Designing a nanobody against an archaeal PRC-barrel domain

An aspartate, flanked by a glycine and an isoleucine, places a negative charge in one loop of the target, an archaeal PRC-barrel domain-containing protein. The binder is a nanobody of 119 residues. All structures and binding effects described here are predicted by computation, not measured.

Target sequence: MLEEASELMGLQVYTSAGIYLGNVTNLVIDIDKKKVEGLFINETNPLLVEESKAVSVPFRWIQSIGDIIILRYFPKRVSSKKPAAKI

Starting nanobody: EVQLVESGGGLVQPGGSLRLSCAASGRTSSIRTMGWFRQAPGQEREFVALIRTSSPYTDYSDSAKGRFTISRDNAKNTVYLQMNSLKPEDTGVYFCAARLWKGKTFDYWGQGTQVTVSS

This is the structural model for those sequences.
């Protein structure tokens, strides 16, 4: 299914358990492959990511994209100063 | 303006069932999506289920799949959450929420209805 990127911006992202992670603020693009690789969340829930640091969420971690985004996987606790995942 | 009023909460034994209702009023034609969230004391609010007003699209958290069913009656502007096989961990305040066509988030919330599952 095709979707305009503007329709993804601002959507809330939840873990599979229903815990709020944050809102989509940008897309992560693989320039070499000319493909969108994931979502960028600039400010995150501090219960999931230390210091509310920004994370990137690869599309392979996403269960569904609709009125909200539900993840099939997210590390239980992220303490890195870098995004949680890199493709 | 949209107003949401939940009902149907109560005390039930483990394994029991409850049906929650959320009646919407006001500018209900502007609602794209209604959903159920829950919150236990000292816990983060959790997504449970959602349904669109104009299509059969639904979505559920892992804890809700297979046990809970969200449905709607558009003539009554009401959304239901049928909760079966209830467990003590389902205890909490259940909030109805609405996302408008112009919005990206659930901006309208009900007052909540208490669900308590205990023997």
């Amino acid at each position: 299914m095709l979707e305009e990127a503007s329709e993804l911006m601002g959507l809330q992202v939840y873990t599979s358990a229903g815990i709020y992670l944050g809102n989509v603020t940008n897309l992560v693009i693989d320039i070499d492959k000319k493909k969108v690789e994931g979502l960028f969340i600039n400010e995150t829930n501090p219960l999931l990511v230390e210091e509310s640091k920004a994370v990137s969420v690869p599309f392979r971690w996403i269960q569904s994209i609709g009125d909200i985004i539900i993840l099939r996987y997210f590390p239980k606790r992220v303490s890195s100063k870098k995004p949680a995942a890199k493709i | 303006e949209v107003q949401l009023v939940e009902s149907g909460g109560g005390l039930v034994q483990p394994g029991g069932s409850l049906r929650l209702s959320c009646a919407a009023s006001g500018r209900t034609s502007s609602i794209r999506t209604m959903g159920w969230f829950r919150q236990a004391p000292g816990q983060e609010r959790e997504f449970v289920a959602l349904i669109r007003t104009s299509s059969p699209y639904t979505d559920y958290s892992d804890s809700a799949k297979g046990r809970f069913t969200i449905s709607r009656d558009n003539a009554k502007n009401t959304v239901y959450l049928q909760m079966n096989s209830l467990k003590p961990e389902d205890t909490g305040v259940y909030f109805c929420a609405a996302r408008l066509w112009k919005g990206k988030t659930f901006d309208y919330w009900g007052q909540g209805t208490q669900v308590t599952v205990s023997s």

Residues are numbered sequentially along each chain, not by an antibody convention. Each step modifies the baseline, meaning the best design so far, and is compared with it. The first baseline is the starting nanobody, which has no reliable modelled position on the target.

Step 1. In the Arg99His + Thr105Glu variant, predicted recognition of the target is poorer than in the baseline. These CDR3 substitutions remove a positive charge and add a negative one. Neither design docks convincingly, so contacts cannot explain the difference, and the baseline stands.

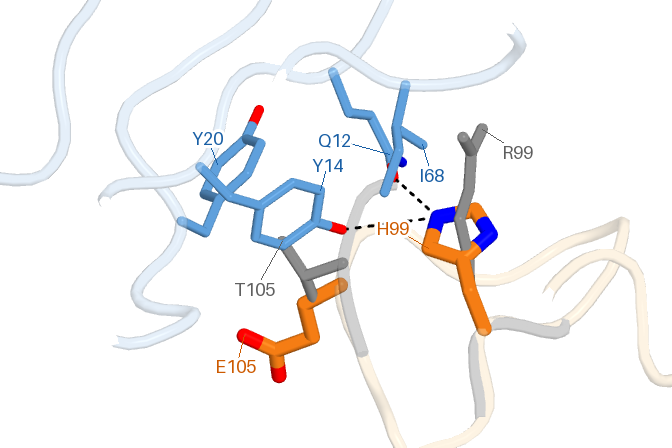
Arg99His + Thr105Glu near target Gln12, Tyr14, Tyr20 and Ile68, with the old binder laid onto the new pose, old side chains gray, new ones orange and target residues blue. Only one of the repeated predictions is pictured each time, with dashes for its possible hydrogen bonds; the description keeps to bonds found in a majority of the models.

Step 2. The Phe106Gln variant looks like a worse binder than the baseline in the prediction. An aromatic ring in CDR3 gives way to a polar amide. Lost hydrophobic surface may be the cause, but there is no dependable pose in which to check. Phe106 stays.

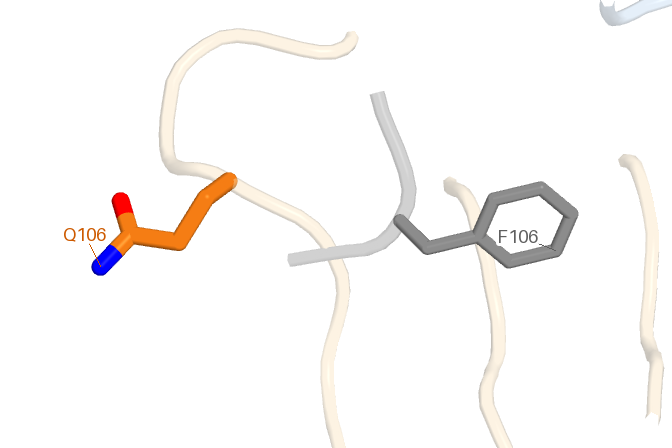
Phe106Gln, with the old binder laid onto the new pose and no target residue close enough to draw.

Step 3. The Thr33Met variant is predicted to be a weaker binder than the baseline. This CDR1 substitution replaces a short, hydroxyl-bearing side chain with a longer, nonpolar one. The placement remains too uncertain to assign contacts, and Thr33 is kept.

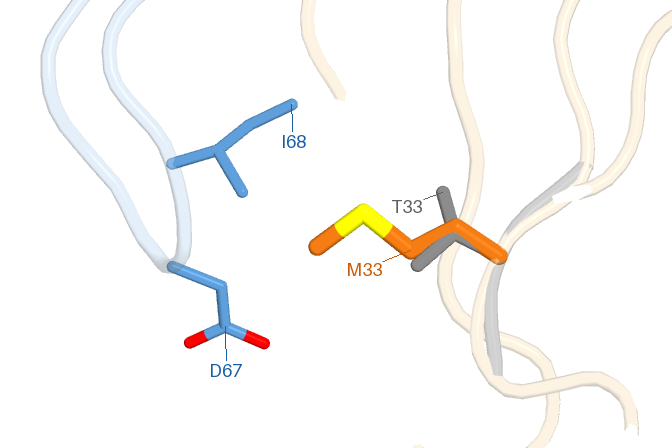
Thr33Met near target Asp67 and Ile68, with the old binder laid onto the new pose.

Step 4. In the Arg52Asn variant, computed recognition is poorer than in the baseline. CDR2 loses a long, positively charged side chain, which could matter if it has an acidic partner, although neither model is firm enough to show one. Arg52 is retained.

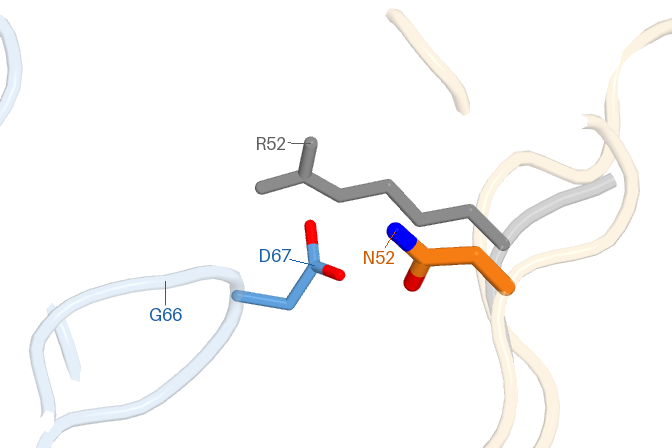
Arg52Asn beside target Gly66 and Asp67.

Step 5. The Leu50Met + Phe106Met variant looks like a worse binder than the baseline when modelled. Flexible methionines replace a branched side chain in CDR2 and a ring in CDR3, so preserving hydrophobic character is evidently not enough. With no settled pose, the two effects cannot be separated, and both substitutions are dropped.

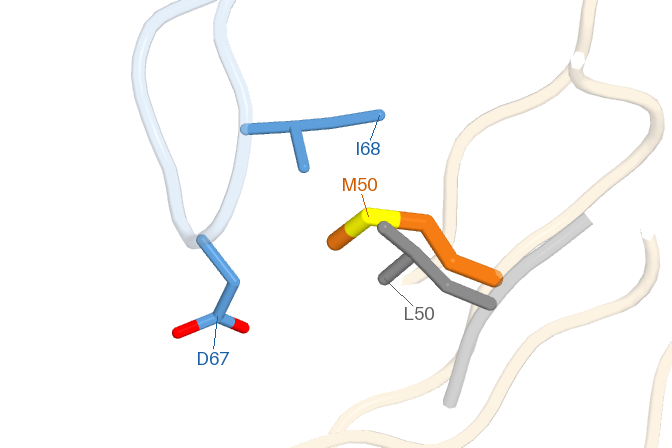
Leu50Met beside target Asp67 and Ile68.

Step 6. The Trp101Lys variant is predicted to be a stronger binder than the baseline, and it becomes the new baseline. The nanobody now takes up a defined position, with its Arg32, Thr33, Leu50 and Arg52 gathered around target Asp67. Yet Lys101, in CDR3, makes no persistent contact with the target. The benefit may be indirect, perhaps through the shape or charge of the loop.

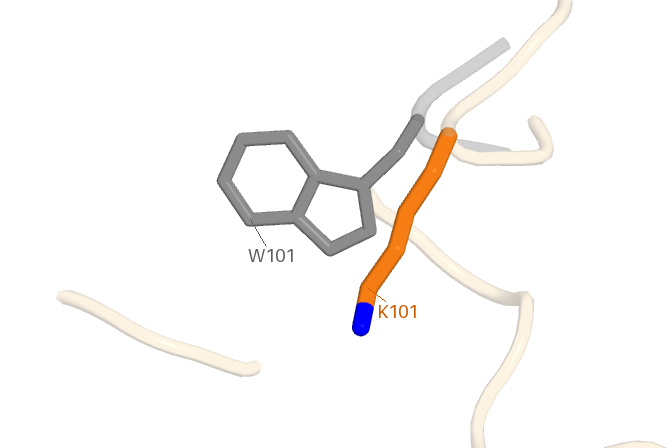
Trp101Lys, with no target residue close enough to draw.

Step 7. In the Arg32His + Arg52Tyr variant, predicted recognition is poorer than in the baseline. The two arginines, in CDR1 and CDR2, each form a salt bridge with target Asp67. In their place, His32 hydrogen-bonds to Asp67, and Tyr52 rests against it while hydrogen-bonding to the backbone of target Asp67 and Ile68.

The nanobody also shifts. Its Thr33 lets go of Asp67, its Phe37 moves from target Tyr14 to Ala17 and Gly18, and its Arg45 bonds to the Ala17 backbone. These new contacts apparently do not repay the loss of the charge pairs, and both arginines stay.

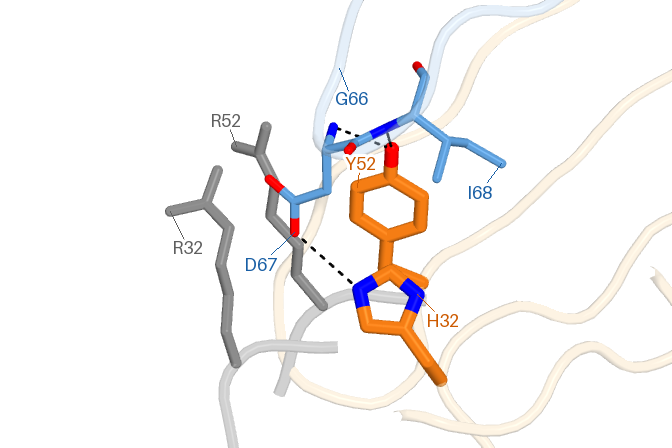
Arg32His + Arg52Tyr beside target Gly66, Asp67 and Ile68.

Step 8. The Asp59Leu + Phe106Ala variant looks like a far worse binder than the baseline, and its predicted placement becomes unreliable. In the baseline, Asp59 of CDR2 hydrogen-bonds to target Ser64 and lies against Ile70, while Phe106 only grazes target Gln12 and Ile68. Leucine cannot make that hydrogen bond, and alanine lacks the ring. Either loss could be responsible, and neither substitution is kept.

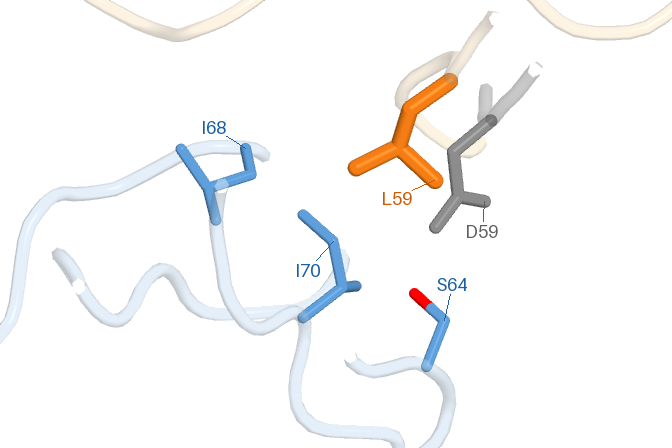
Asp59Leu beside target Ser64, Ile68 and Ile70.

Step 9. The Thr33Lys variant is predicted to be a much weaker binder than the baseline. Binder Thr33 touches and hydrogen-bonds to target Asp67, whereas with lysine no trustworthy pose remains. A positive charge might seem a natural partner for aspartate, but two arginines already serve it. Together with the methionine result, this suggests that position 33 has little room for a long side chain. Threonine stays.

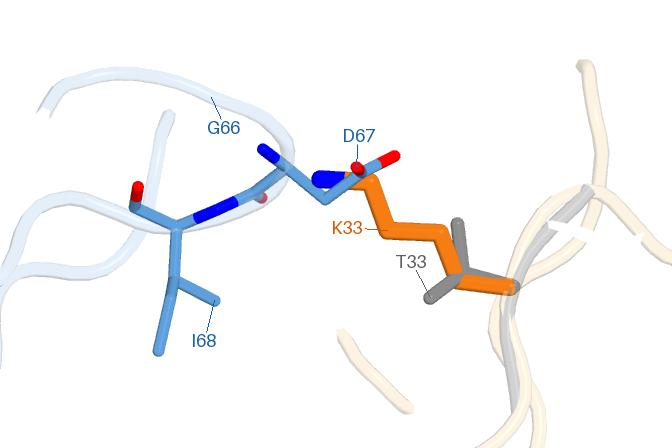
Thr33Lys near target Gly66, Asp67 and Ile68, with the variant laid onto the earlier design's pose.

Step 10. In the Leu50Phe variant, modelled recognition is poorer than in the baseline. Binder Leu50 lies against both Asp67 and Ile68 of the target, but phenylalanine keeps only the Ile68 contact. Binder Arg99 comes to touch Asp67, without making up the difference. The rigid ring probably fits this space less well than leucine, which is retained.

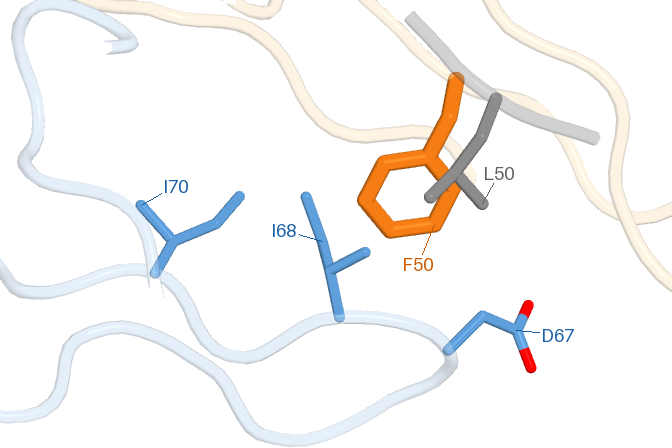
Leu50Phe beside target Asp67, Ile68 and Ile70.

Step 11. The Lys101Ile + Gly103Ser variant looks like a worse binder than the baseline in the prediction, and its position becomes uncertain. Neither original CDR3 residue holds a lasting contact with the target, so direct interactions offer no explanation. Removing a charge or restricting a flexible glycine might alter the loop. The baseline is unchanged.

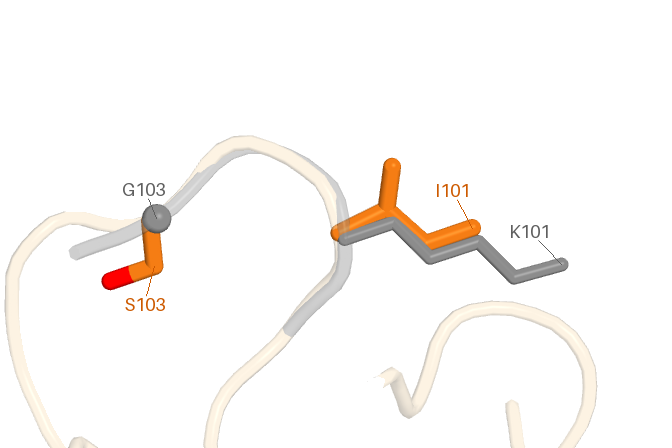
Lys101Ile + Gly103Ser, with the variant laid onto the earlier design's pose and no target residue close enough to draw.

Step 12. The Leu50Phe + Phe106Asn variant is predicted to be a much weaker binder than the baseline and is discarded. Leu50Phe alone costs less and still docks, whereas this pair has no dependable pose, which implicates Phe106Asn in the extra loss. Since binder Phe106 only brushes target Gln12 and Ile68, its ring may also help to hold CDR3 in shape.

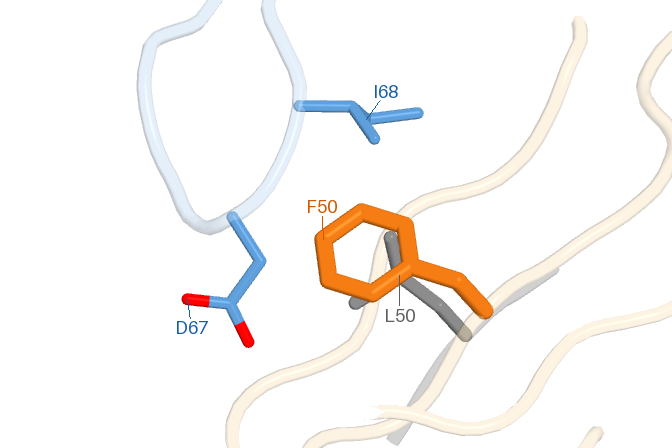
Leu50Phe beside target Asp67 and Ile68.

Step 13. In the Thr33Ser + Asp107Asn variant, predicted recognition is greatly improved over the baseline, and both substitutions are carried forward. Binder Ser33 keeps the close contact and hydrogen bond with target Asp67 while shedding a methyl group. Position 107, in CDR3, loses a negative charge but has no stable target contact before or after. Elsewhere, binder Tyr57 now meets target Gly66. A closer fit around the target loop or a more favorable charge could contribute, but neither substitution can be credited alone.

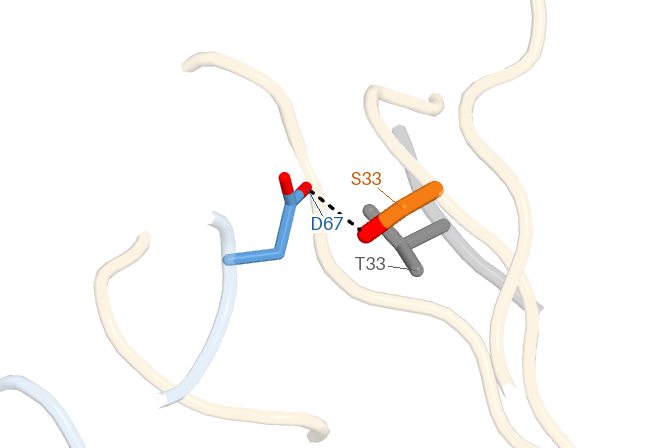
Thr33Ser beside target Asp67.

Step 14. The Met34Val + Tyr57Trp variant looks like a better binder than the baseline when modelled, and it becomes the new baseline. In CDR2, Tyr57 touches only target Gly66, whereas the larger tryptophan covers Ile65 as well. Glycine has no side chain, so it leaves backbone open for a flat ring to lie on. The wider contact is a plausible source of the gain, although an indirect effect of Met34Val in CDR1, where neither residue steadily touches the target, cannot be excluded.

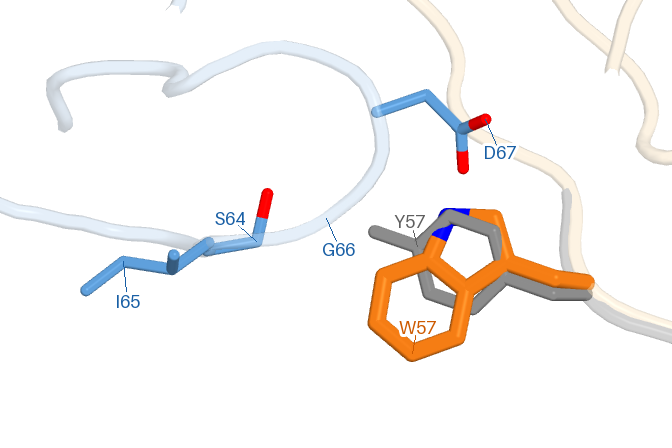
Tyr57Trp beside target Ser64, Ile65, Gly66 and Asp67.

Step 15. The Arg52Lys variant is predicted to be a weaker binder than the baseline. Lysine preserves both the packing and the salt bridge with target Asp67. Binder Lys65 even gains a hydrogen bond to target Gln63, and binder Arg99 settles against Asp67. The contacts therefore do not explain the loss. Arginine's flat guanidinium group may simply match the carboxylate better, and Arg52 stays.

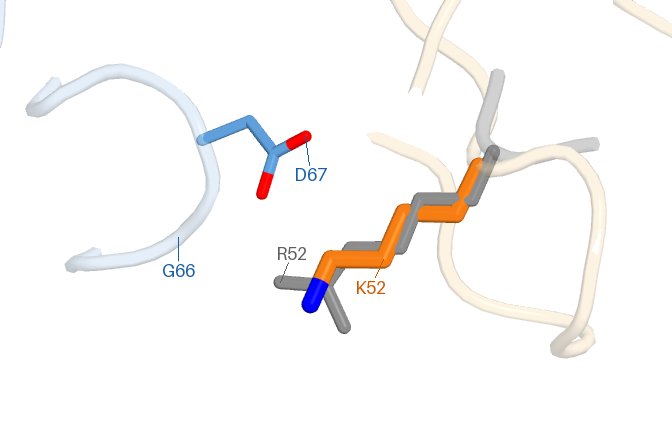
Arg52Lys beside target Gly66 and Asp67.

Step 16. In the Ser33Asn + Arg52Tyr variant, computed recognition is far poorer than in the baseline, and the docking is no longer reliable. Both original residues engage target Asp67, Ser33 by a hydrogen bond and Arg52 by a salt bridge. Enlarging one while neutralizing the other probably disrupts this cluster, though their shares are unknown. Both substitutions are rejected.

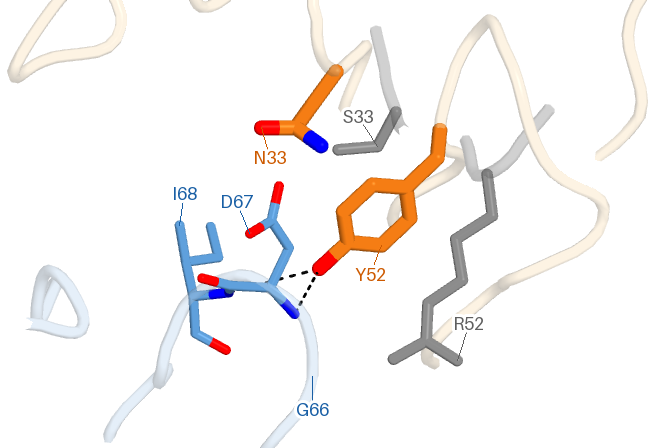
Ser33Asn + Arg52Tyr beside target Gly66, Asp67 and Ile68.

Step 17. The Lys104Tyr + Thr105Leu variant looks like a far worse binder than the baseline, with no secure predicted pose. In the baseline, Lys104 of CDR3 hydrogen-bonds to the backbone of target Ser6 and Met9 and lies along Gly10, while Thr105 rests on target Gln12. A lysine amino group suits exposed backbone carbonyls, and the bulkier, less polar pair probably fits this patch poorly. The pair is not adopted.

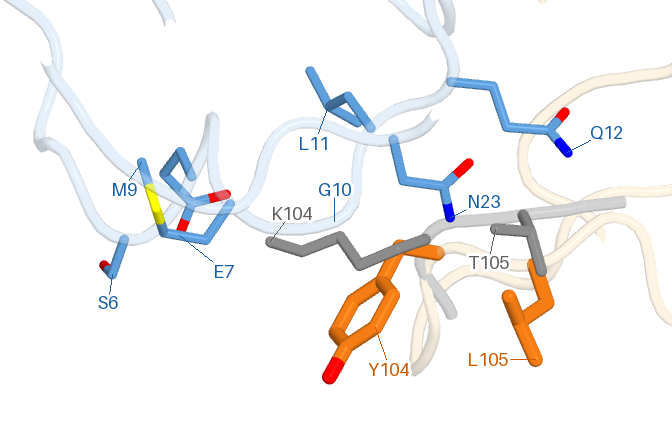
Lys104Tyr + Thr105Leu near target Ser6, Met9, Gly10 and Gln12, with the variant laid onto the earlier design's pose.

The best design overall is that of step 14, which carries Thr33Ser + Met34Val + Tyr57Trp + Trp101Lys + Asp107Asn. It is predicted to bind far better than the starting nanobody, with moderate confidence in the modelled interface.

Final nanobody: EVQLVESGGGLVQPGGSLRLSCAASGRTSSIRSVGWFRQAPGQEREFVALIRTSSPWTDYSDSAKGRFTISRDNAKNTVYLQMNSLKPEDTGVYFCAARLKKGKTFNYWGQGTQVTVSS

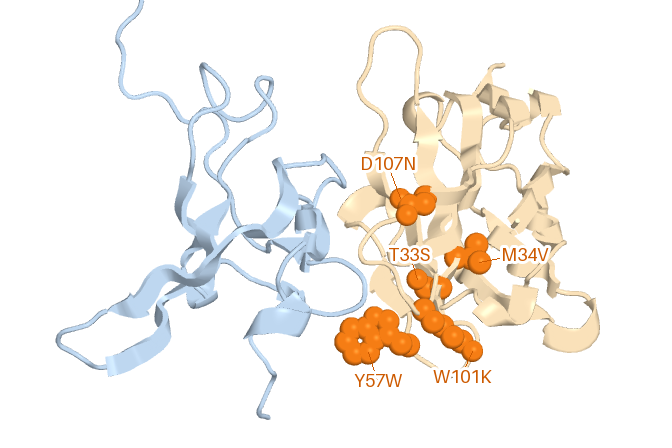
The final complex, with the target pale blue, the binder pale orange and side chains that differ from the start shown as orange spheres.

The predictions favor a binder that surrounds target Asp67. Arginines at binder positions 32 and 52 supply salt bridges, a small hydroxyl-bearing residue at 33 adds a hydrogen bond, and Arg99 bonds to the aspartate's backbone. Nonpolar side chains cover the neighboring surface: Leu50 and Phe106 meet target Ile68, and Trp57 lies over target Ile65 and Gly66.

Around this center, the models favor polar partners, with binder Asp59 bonding to target Ser64, Lys104 to the backbone of target Ser6 and Met9, and Thr105 against target Gln12. The framework also contributes, although no step tests it. Its Phe37 and Phe47 meet target Tyr14, Phe47 also reaches Gly18, Ile68 and Ile70, and binder Glu44, Glu46 and Asp62 touch target Leu47, Gly18 and Ser16 respectively. Away from direct contact, lysine is preferred to tryptophan at binder position 101.

The predictions argue against long side chains at binder position 33, phenylalanine at 50, replacing Arg52 even with lysine, and removing the ring at 106. Less certainly, because they are tested only in pairs, they also discourage replacing Arg32, Asp59, Lys104 or Thr105.